# Minibinder variants against a bacterial RNase H type-1 domain-containing protein

The starting design is a 65-residue, largely helical minibinder with no reliably predicted position on its target, a bacterial RNase H type-1 domain-containing protein. All structures and binding effects here come from calculation, not experiment.

Target sequence: MNELELYVDGASKGNPGPAGVGVVICRGKETVKNISSYIGKNTNNAAEYTALIYALEEALALKADKLKIYTDSELVYRQIRQEYKVKNPVIAGLYARARRLMQAFRDVSVVYIPRGENRGADKLANLAVKNALGPAGLVR

Starting design: MTFFGKFGISESSEDPDELSFLMRTTLGMLRKMQEAGVATEEDERDYAQLKEDHRAHLAARAAAQ

The two are predicted to dock like this:
């Protein structure tokens, strides 16, 4: 059985602002993939969901059967668990994409973790923004 | 809900770059689902429609410049 742990985080400078996603994928103790991707201007919540979507897409490519997903976004955690309503149209679409992708796996769980336990993904998300902004934070 | 709203592609008219981004990332997702063998008939139809809408969006932006 191919089981993966997915650590996901989104970052933005402003809400909305230059945004990035960070993903760390582990199999047991081994990191098997890192993702650091600039995604343009987005809200913080859109970046968080996009990080989840990128992680799920990579898990498909890695042929995973079972996923344990770690997020430090309470909103994502609660919405995926259907405890919070999804009212914003942009977030509703991203939520629907995440849910559709999750159906492709035999078993998926989502775990809410403190930001201090998500430093790898956090660093990758912020690195994506930093690289897109260049030295001294200039954009474009 | 509009076709774009179905994918979280906001009808926010303030930022055409956001619209382009959401269309591109949704197309990417649908393609990855196709490649992994998990795309439904609806996903295939949505992919074809969104691909055309994205081309029209880019053409409209280029013409407005």
């Amino acid at each position: 059985m191919n089981e993966l742990e997915l650590y996901v985080d989104g970052a933005s400078k402003g809400n909305p602002g230059p945004a990035g996603v960070g993903v760390v994928i582990c199999r047991g103790k081994e990191t098997v993939k890192n993702i650091s991707s600039y995604i343009g201007k987005n809200t913080n919540n859109a970046a968080e969901y996009t990080a989840l979507i990128y992680a799920l897409e990579e898990a498909l490519a890695l042929k995973a059967d079972k996923l344990k997903i770690y997020t430090d976004s309470e909103l994502v955690y609660r919405q995926i668990r259907q405890e919070y309503k999804v009212k914003n149209p942009v977030i509703a679409g991203l939520y629907a994409r995440a849910r559709r992708l999750m159906q492709a796996f035999r078993d998926v769980s989502v775990v809410y973790i403190p930001r201090g336990e998500n430093r790898g993904a956090d660093k990758l998300a912020n690195l994506a923004v930093k690289n897109a902004l260049g030295p001294a934070g200039l954009v474009r | 809900m509009t076709f774009f709203g179905k994918f979280g592609i906001s009808e926010s008219s303030e930022d055409p770059d956001e619209l382009s981004f959401l269309m591109r990332t949704t197309l990417g997702m649908l393609r990855k689902m196709q490649e992994a063998g998990v795309a439904t008939e609806e996903d295939e139809r949505d992919y074809a429609q969104l691909k055309e809408d994205h081309r029209a969006h880019l053409a409209a932006r280029a013409a407005a410049q």

Each step mutates the parent sequence, the best design so far, and is compared with it. Residues belong to the binder unless marked as the target's.

1. What does M to L at position 29, in helix 2, do? Result: The mutation is computed to be unfavorable, and the parent stays. Neither version has a dependable placement, so contacts cannot explain the difference.

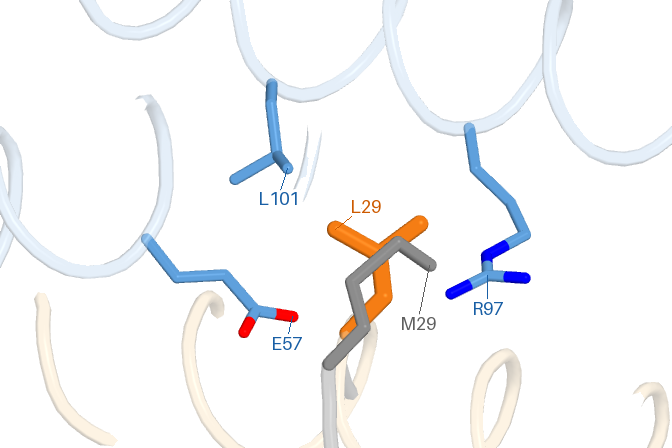
M to L at position 29 with target E57, R97 and L101 (old side chain gray, new orange, target blue). Dashes in these pictures mark polar contacts in a single prediction; the text goes by what most predictions agree on, which may be fewer bonds.

2. How does E to M at loop position 14 fare? Result: It is predicted to boost binding greatly and is carried forward. The binder now takes a definite position, with M14 against target P89 and V90. This nonpolar patch probably suits methionine better than a charged glutamate.

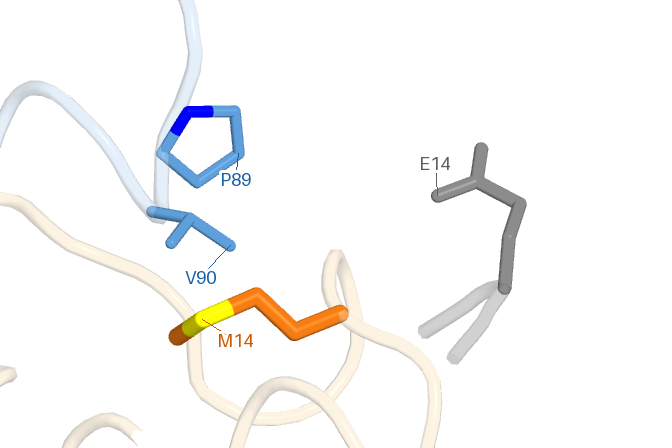
E to M at position 14 with target P89 and V90, the old binder overlaid on the new pose.

3. What follows from F to H at position 21, in helix 2? Result: The variant is far less likely to bind, by the model. F21 rests against target I39, N42, T50 and L94, whereas with H21 no clear pose emerges. Histidine may be too small and polar for this surface.

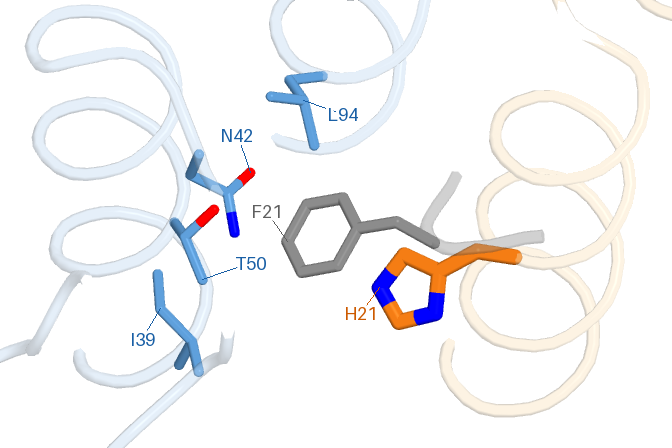
F to H at position 21 with target I39, N42, T50 and L94.

4. And F to L at position 21? Result: The calculation strongly disfavors it, so F21 stays. Leucine keeps target I39 and N42 but loses T50 and L94, and contacts shift elsewhere. Hydrophobicity alone seems insufficient without the phenyl ring's reach.

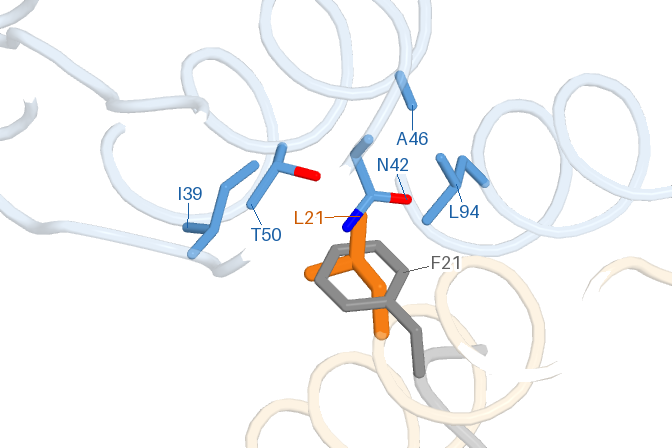
F to L at position 21 with target I39, N42, T50 and L94.

5. What comes of F to M at position 7, S to E at position 13 and L to M at position 30? Result: The set is predicted to be beneficial and joins the parent sequence. In helix 1, F7 lay against target R97, while M7 only grazes target A96 and R97. Loop residue 13 still brushes target P89, and M30 in helix 2 gains a faint contact with target R97. These marginal contacts do not explain the gain, and no single mutation can be credited.

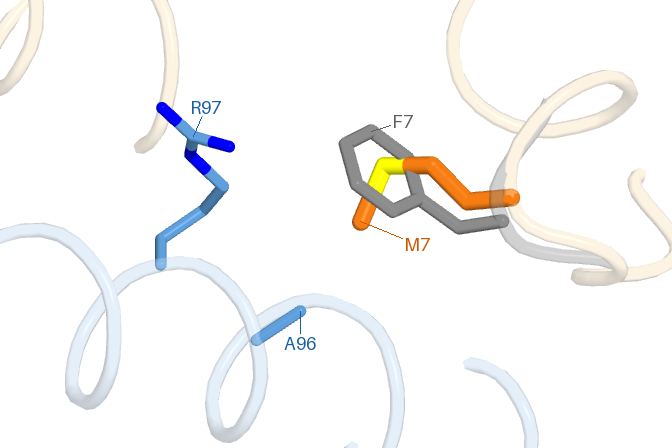
F to M at position 7 with target A96 and R97.

6. How do A to M at position 36, V to E at position 38 and D to N at position 43 fare together? Result: They are computed to be highly unfavorable and are dropped. In the parent, A36 and V38 meet target L60, V38 also meets target A104, and D43 forms a salt bridge with target R100. The variant has no reliable pose, perhaps because of crowding, charge beside nonpolar residues or the lost ion pair.

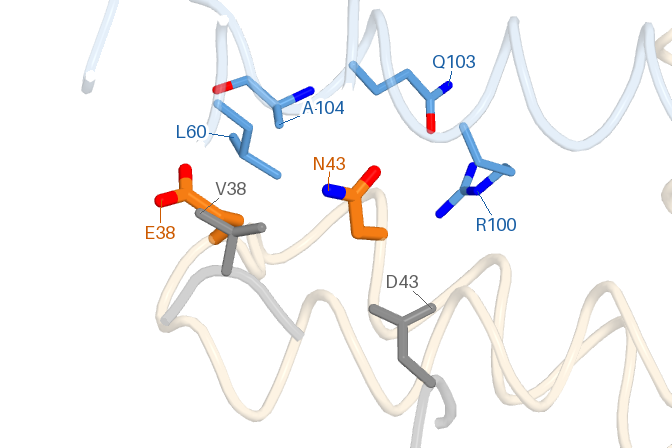
V to E at position 38 and D to N at position 43 with target L60, R100 and A104.

7. What about I to V at position 9, E to K at position 13 and M to L at position 29? Result: Predicted binding diminishes sharply, and the parent stays. I9 had covered target P89 and A92, E13 had skimmed target P89, and M29 had lain against target I53, R97 and L101. The placement is now uncertain. L29 was also disfavored in step 1, but its share here is unknown.

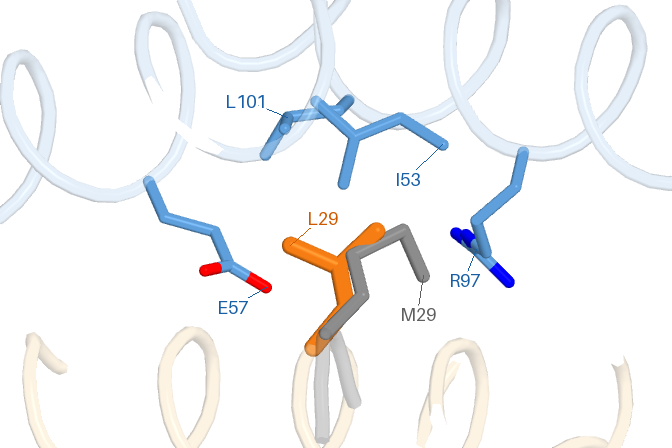
M to L at position 29 with target I53, E57, R97 and L101.

8. What does M to S at position 29 do? Result: The calculation favors it, and it enters the parent sequence. Serine gives up target I53 and L101, keeps the backbone hydrogen bond to target E57, and adds a hydrogen bond to target R97 while still lying against it. F3 leaves target R97, and V38 leaves target A104. A small hydroxyl side chain may suit these charged neighbors better than methionine or leucine.

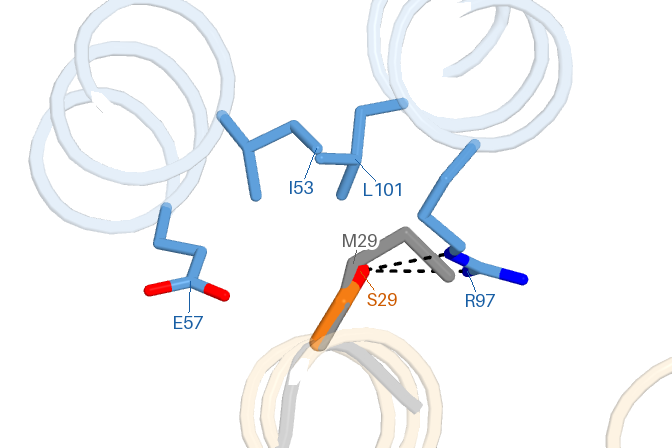
M to S at position 29 with target I53, E57, R97 and L101.

9. How does T to M at position 25, in helix 2, compare? Result: It is predicted to be neutral and is not kept. Methionine adds target T50 and Y54 to threonine's contacts with target I53 and L94. However, S29 loses its backbone hydrogen bond to target E57, possibly offsetting the extra packing.

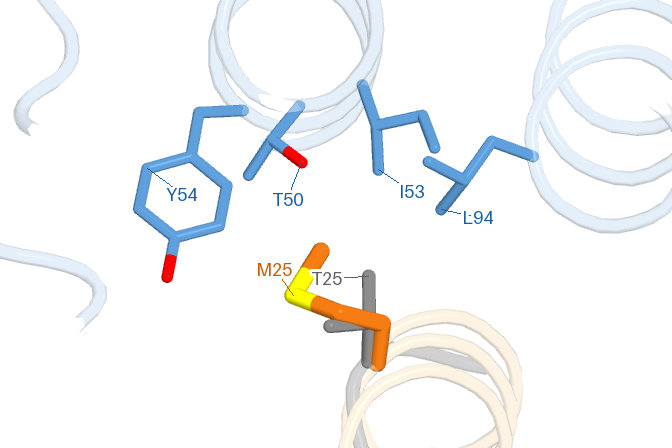
T to M at position 25 with target T50, I53, Y54 and L94.

10. What is the effect of G to K at position 28, in helix 2? Result: Computed binding is about the same, so G28 remains. A glancing contact with target E57 becomes a salt bridge, whose benefit may be spent on desolvating and ordering the lysine.

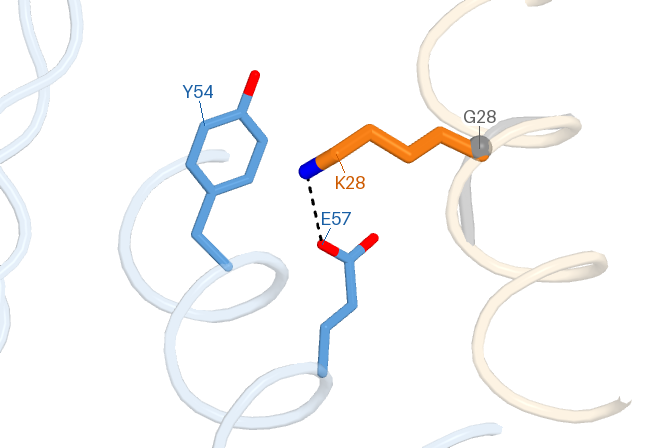
G to K at position 28 with target Y54 and E57.

11. What follows from M to Y at position 7, I to Y at position 9 and D to K at position 43? Result: The trio is predicted to be severely deleterious and is discarded. In the parent, M7 grazes target A96, I9 covers target P89 and A92, and D43 pairs with target R100. The variant cannot be placed with confidence; bulky rings or charge repulsion could be responsible.

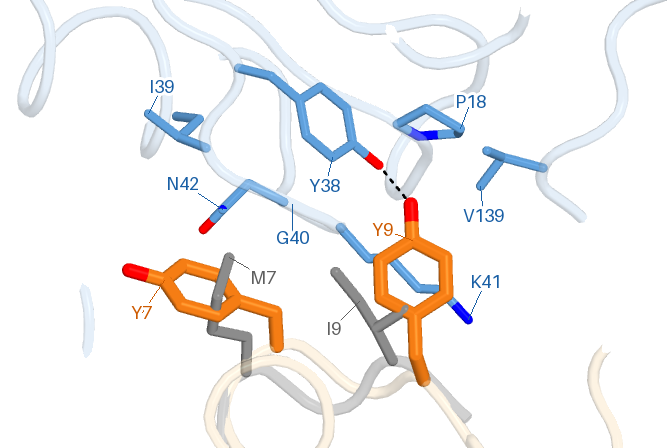
M to Y at position 7 and I to Y at position 9 with target Y38, I39 and N42, the old binder overlaid on the new pose.

12. What about G to R at position 28, M to Q at position 30 and M to Q at position 33, all in helix 2? Result: The variant is about as likely to bind, by the model, and the parent stands. R28 meets target Y54 and pairs with target E57, while Q30 still skims target R97. Q33 keeps target L101 but trades target R100 for a hydrogen bond to target R97. Losses elsewhere, including T25 against target I53, may balance the gains.

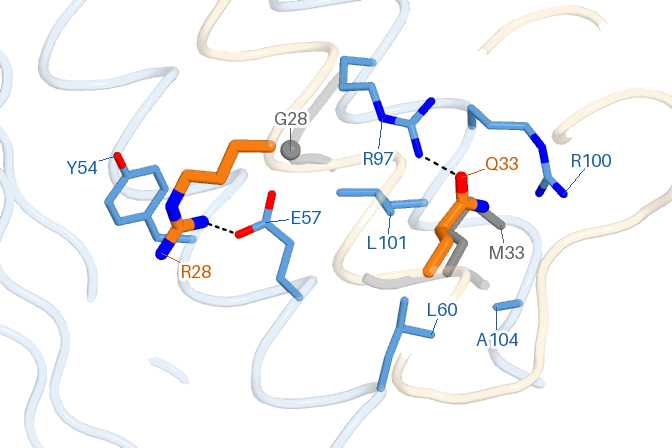
G to R at position 28 and M to Q at position 33 with target Y54, E57, R97 and L101.

13. How do M to D at position 1, M to Q at position 7 and T to E at position 25 fare? Result: Together they are computed to be neutral and are not adopted. Residue 1 still lacks a steady contact, and residue 7 still grazes target A96. E25 exchanges target I53 and L94 for packing and a hydrogen bond with target Y54, suggesting this position accepts varied chemistry.

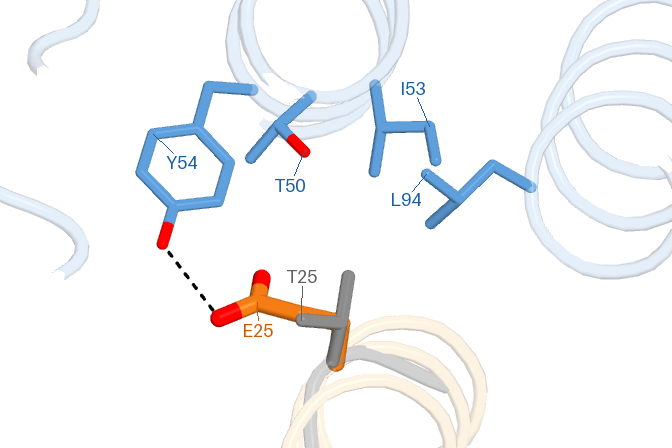
T to E at position 25 with target T50, I53, Y54 and L94.

14. What does L to F at position 22, in helix 2, do? Result: It is predicted to diminish binding greatly, so L22 stays. Both side chains sit on target G93 and L94, but M14 and E18 now lose target V90, and F21 loses target N42. Despite new contacts further along the binder, the larger ring probably levers these neighbors away.

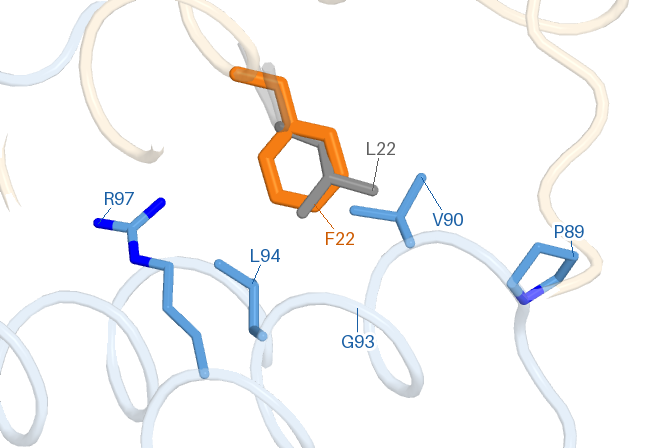
L to F at position 22 with target V90, G93 and L94.

15. What comes of E to D at position 18, L to S at position 22 and K to G at position 32? Result: The calculation heavily disfavors the set, and the parent stays. E18 had rested on target V90, L22 on target G93 and L94, and K32 on target E57. No dependable pose remains. Shortening all three plausibly removes packing, and glycine may also loosen helix 2.

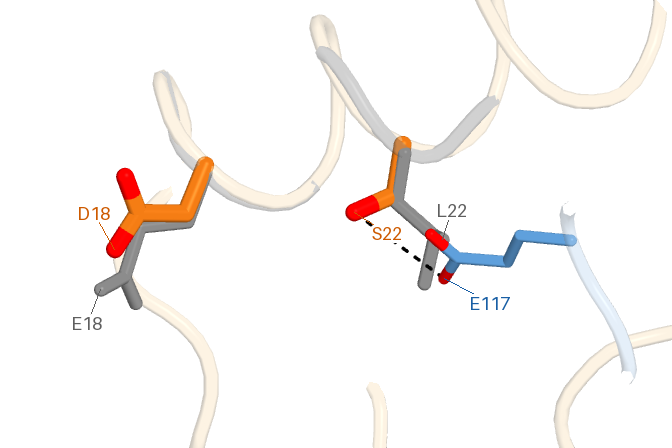
E to D at position 18 and L to S at position 22 with target E117, the old binder overlaid on the new pose.

16. What about E to L at position 13, S to E at position 29 and V to W at position 38? Result: Binding is far less likely, by the model, and none is kept. The binder relocates: L13 lies on target T31, V32 and K33 instead of near P89, and E29 leaves target E57 and R97 for salt bridges with K123 and K130. W38 loses target L60 and finds no steady partner. The new contacts apparently cannot replace the original ones.

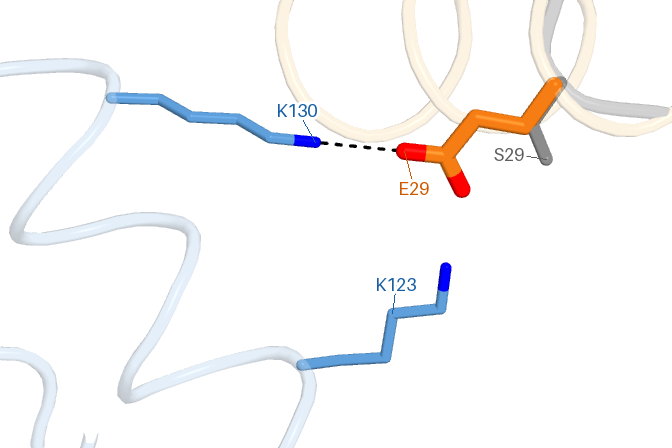
S to E at position 29 with target K123 and K130, the old binder overlaid on the new pose.

17. How does D to P at position 43, in helix 3, compare? Result: It is predicted to be strongly deleterious, so D43 remains. The salt bridge to target R100 gives way to a faint contact with target R97. Residues near the binder's N-terminus gain contacts, while I9, S29 and M33 lose some. Both the missing charge and proline's tendency to disrupt helices could contribute.

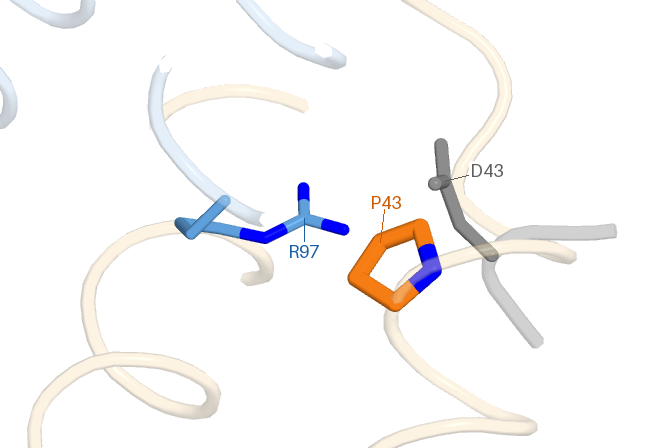
D to P at position 43 with target R97, the old binder overlaid on the new pose.

18. What is the effect of T to Q at loop position 40? Result: Predicted binding hardly changes, and T40 stays. Either residue only brushes target R100, consistent with a peripheral role.

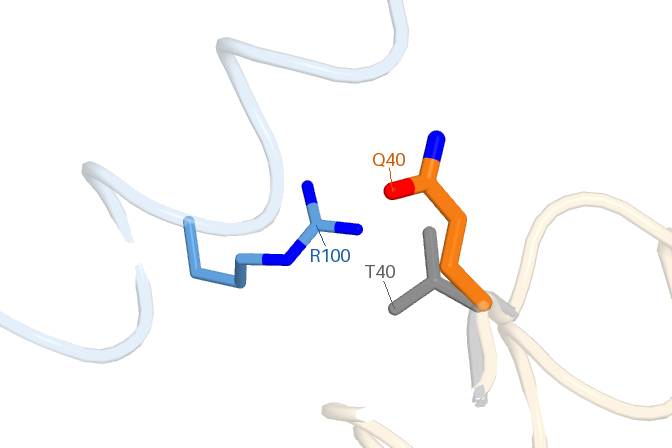
T to Q at position 40 with target R100.

The best design is the parent sequence from step 8, computed to be far more likely to bind than the start. It carries M7, E13, M14, S29 and M30.

Final sequence: MTFFGKMGISESEMDPDELSFLMRTTLGSMRKMQEAGVATEEDERDYAQLKEDHRAHLAARAAAQ

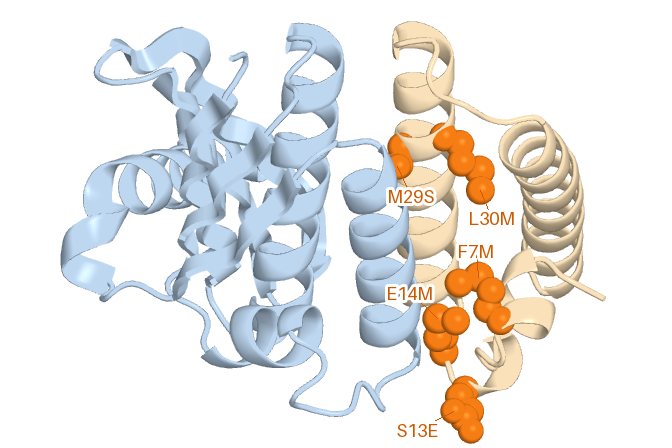
The final complex, with the target pale blue, the binder pale orange and side chains that differ from the start as orange spheres.

Against this target, the predictions favor nonpolar loop residues, I9 and especially M14, over target P89, V90 and A92. In helix 2 they favor phenylalanine at 21 spanning target I39 and L94, leucine at 22 over target G93, and a small hydrogen-bonding serine at 29 beside target E57 and R97. An acidic D43 opposite target R100 is also favored, as are compact A36 and V38 on target L60, though the evidence for those two comes only from combined mutations. Positions 25, 28 and 40 appear tolerant, and extra contacts at 25 or 28 bring no predicted gain. The calculations advise against glutamate at 14, histidine or leucine at 21, phenylalanine at 22, leucine at 29 and proline at 43.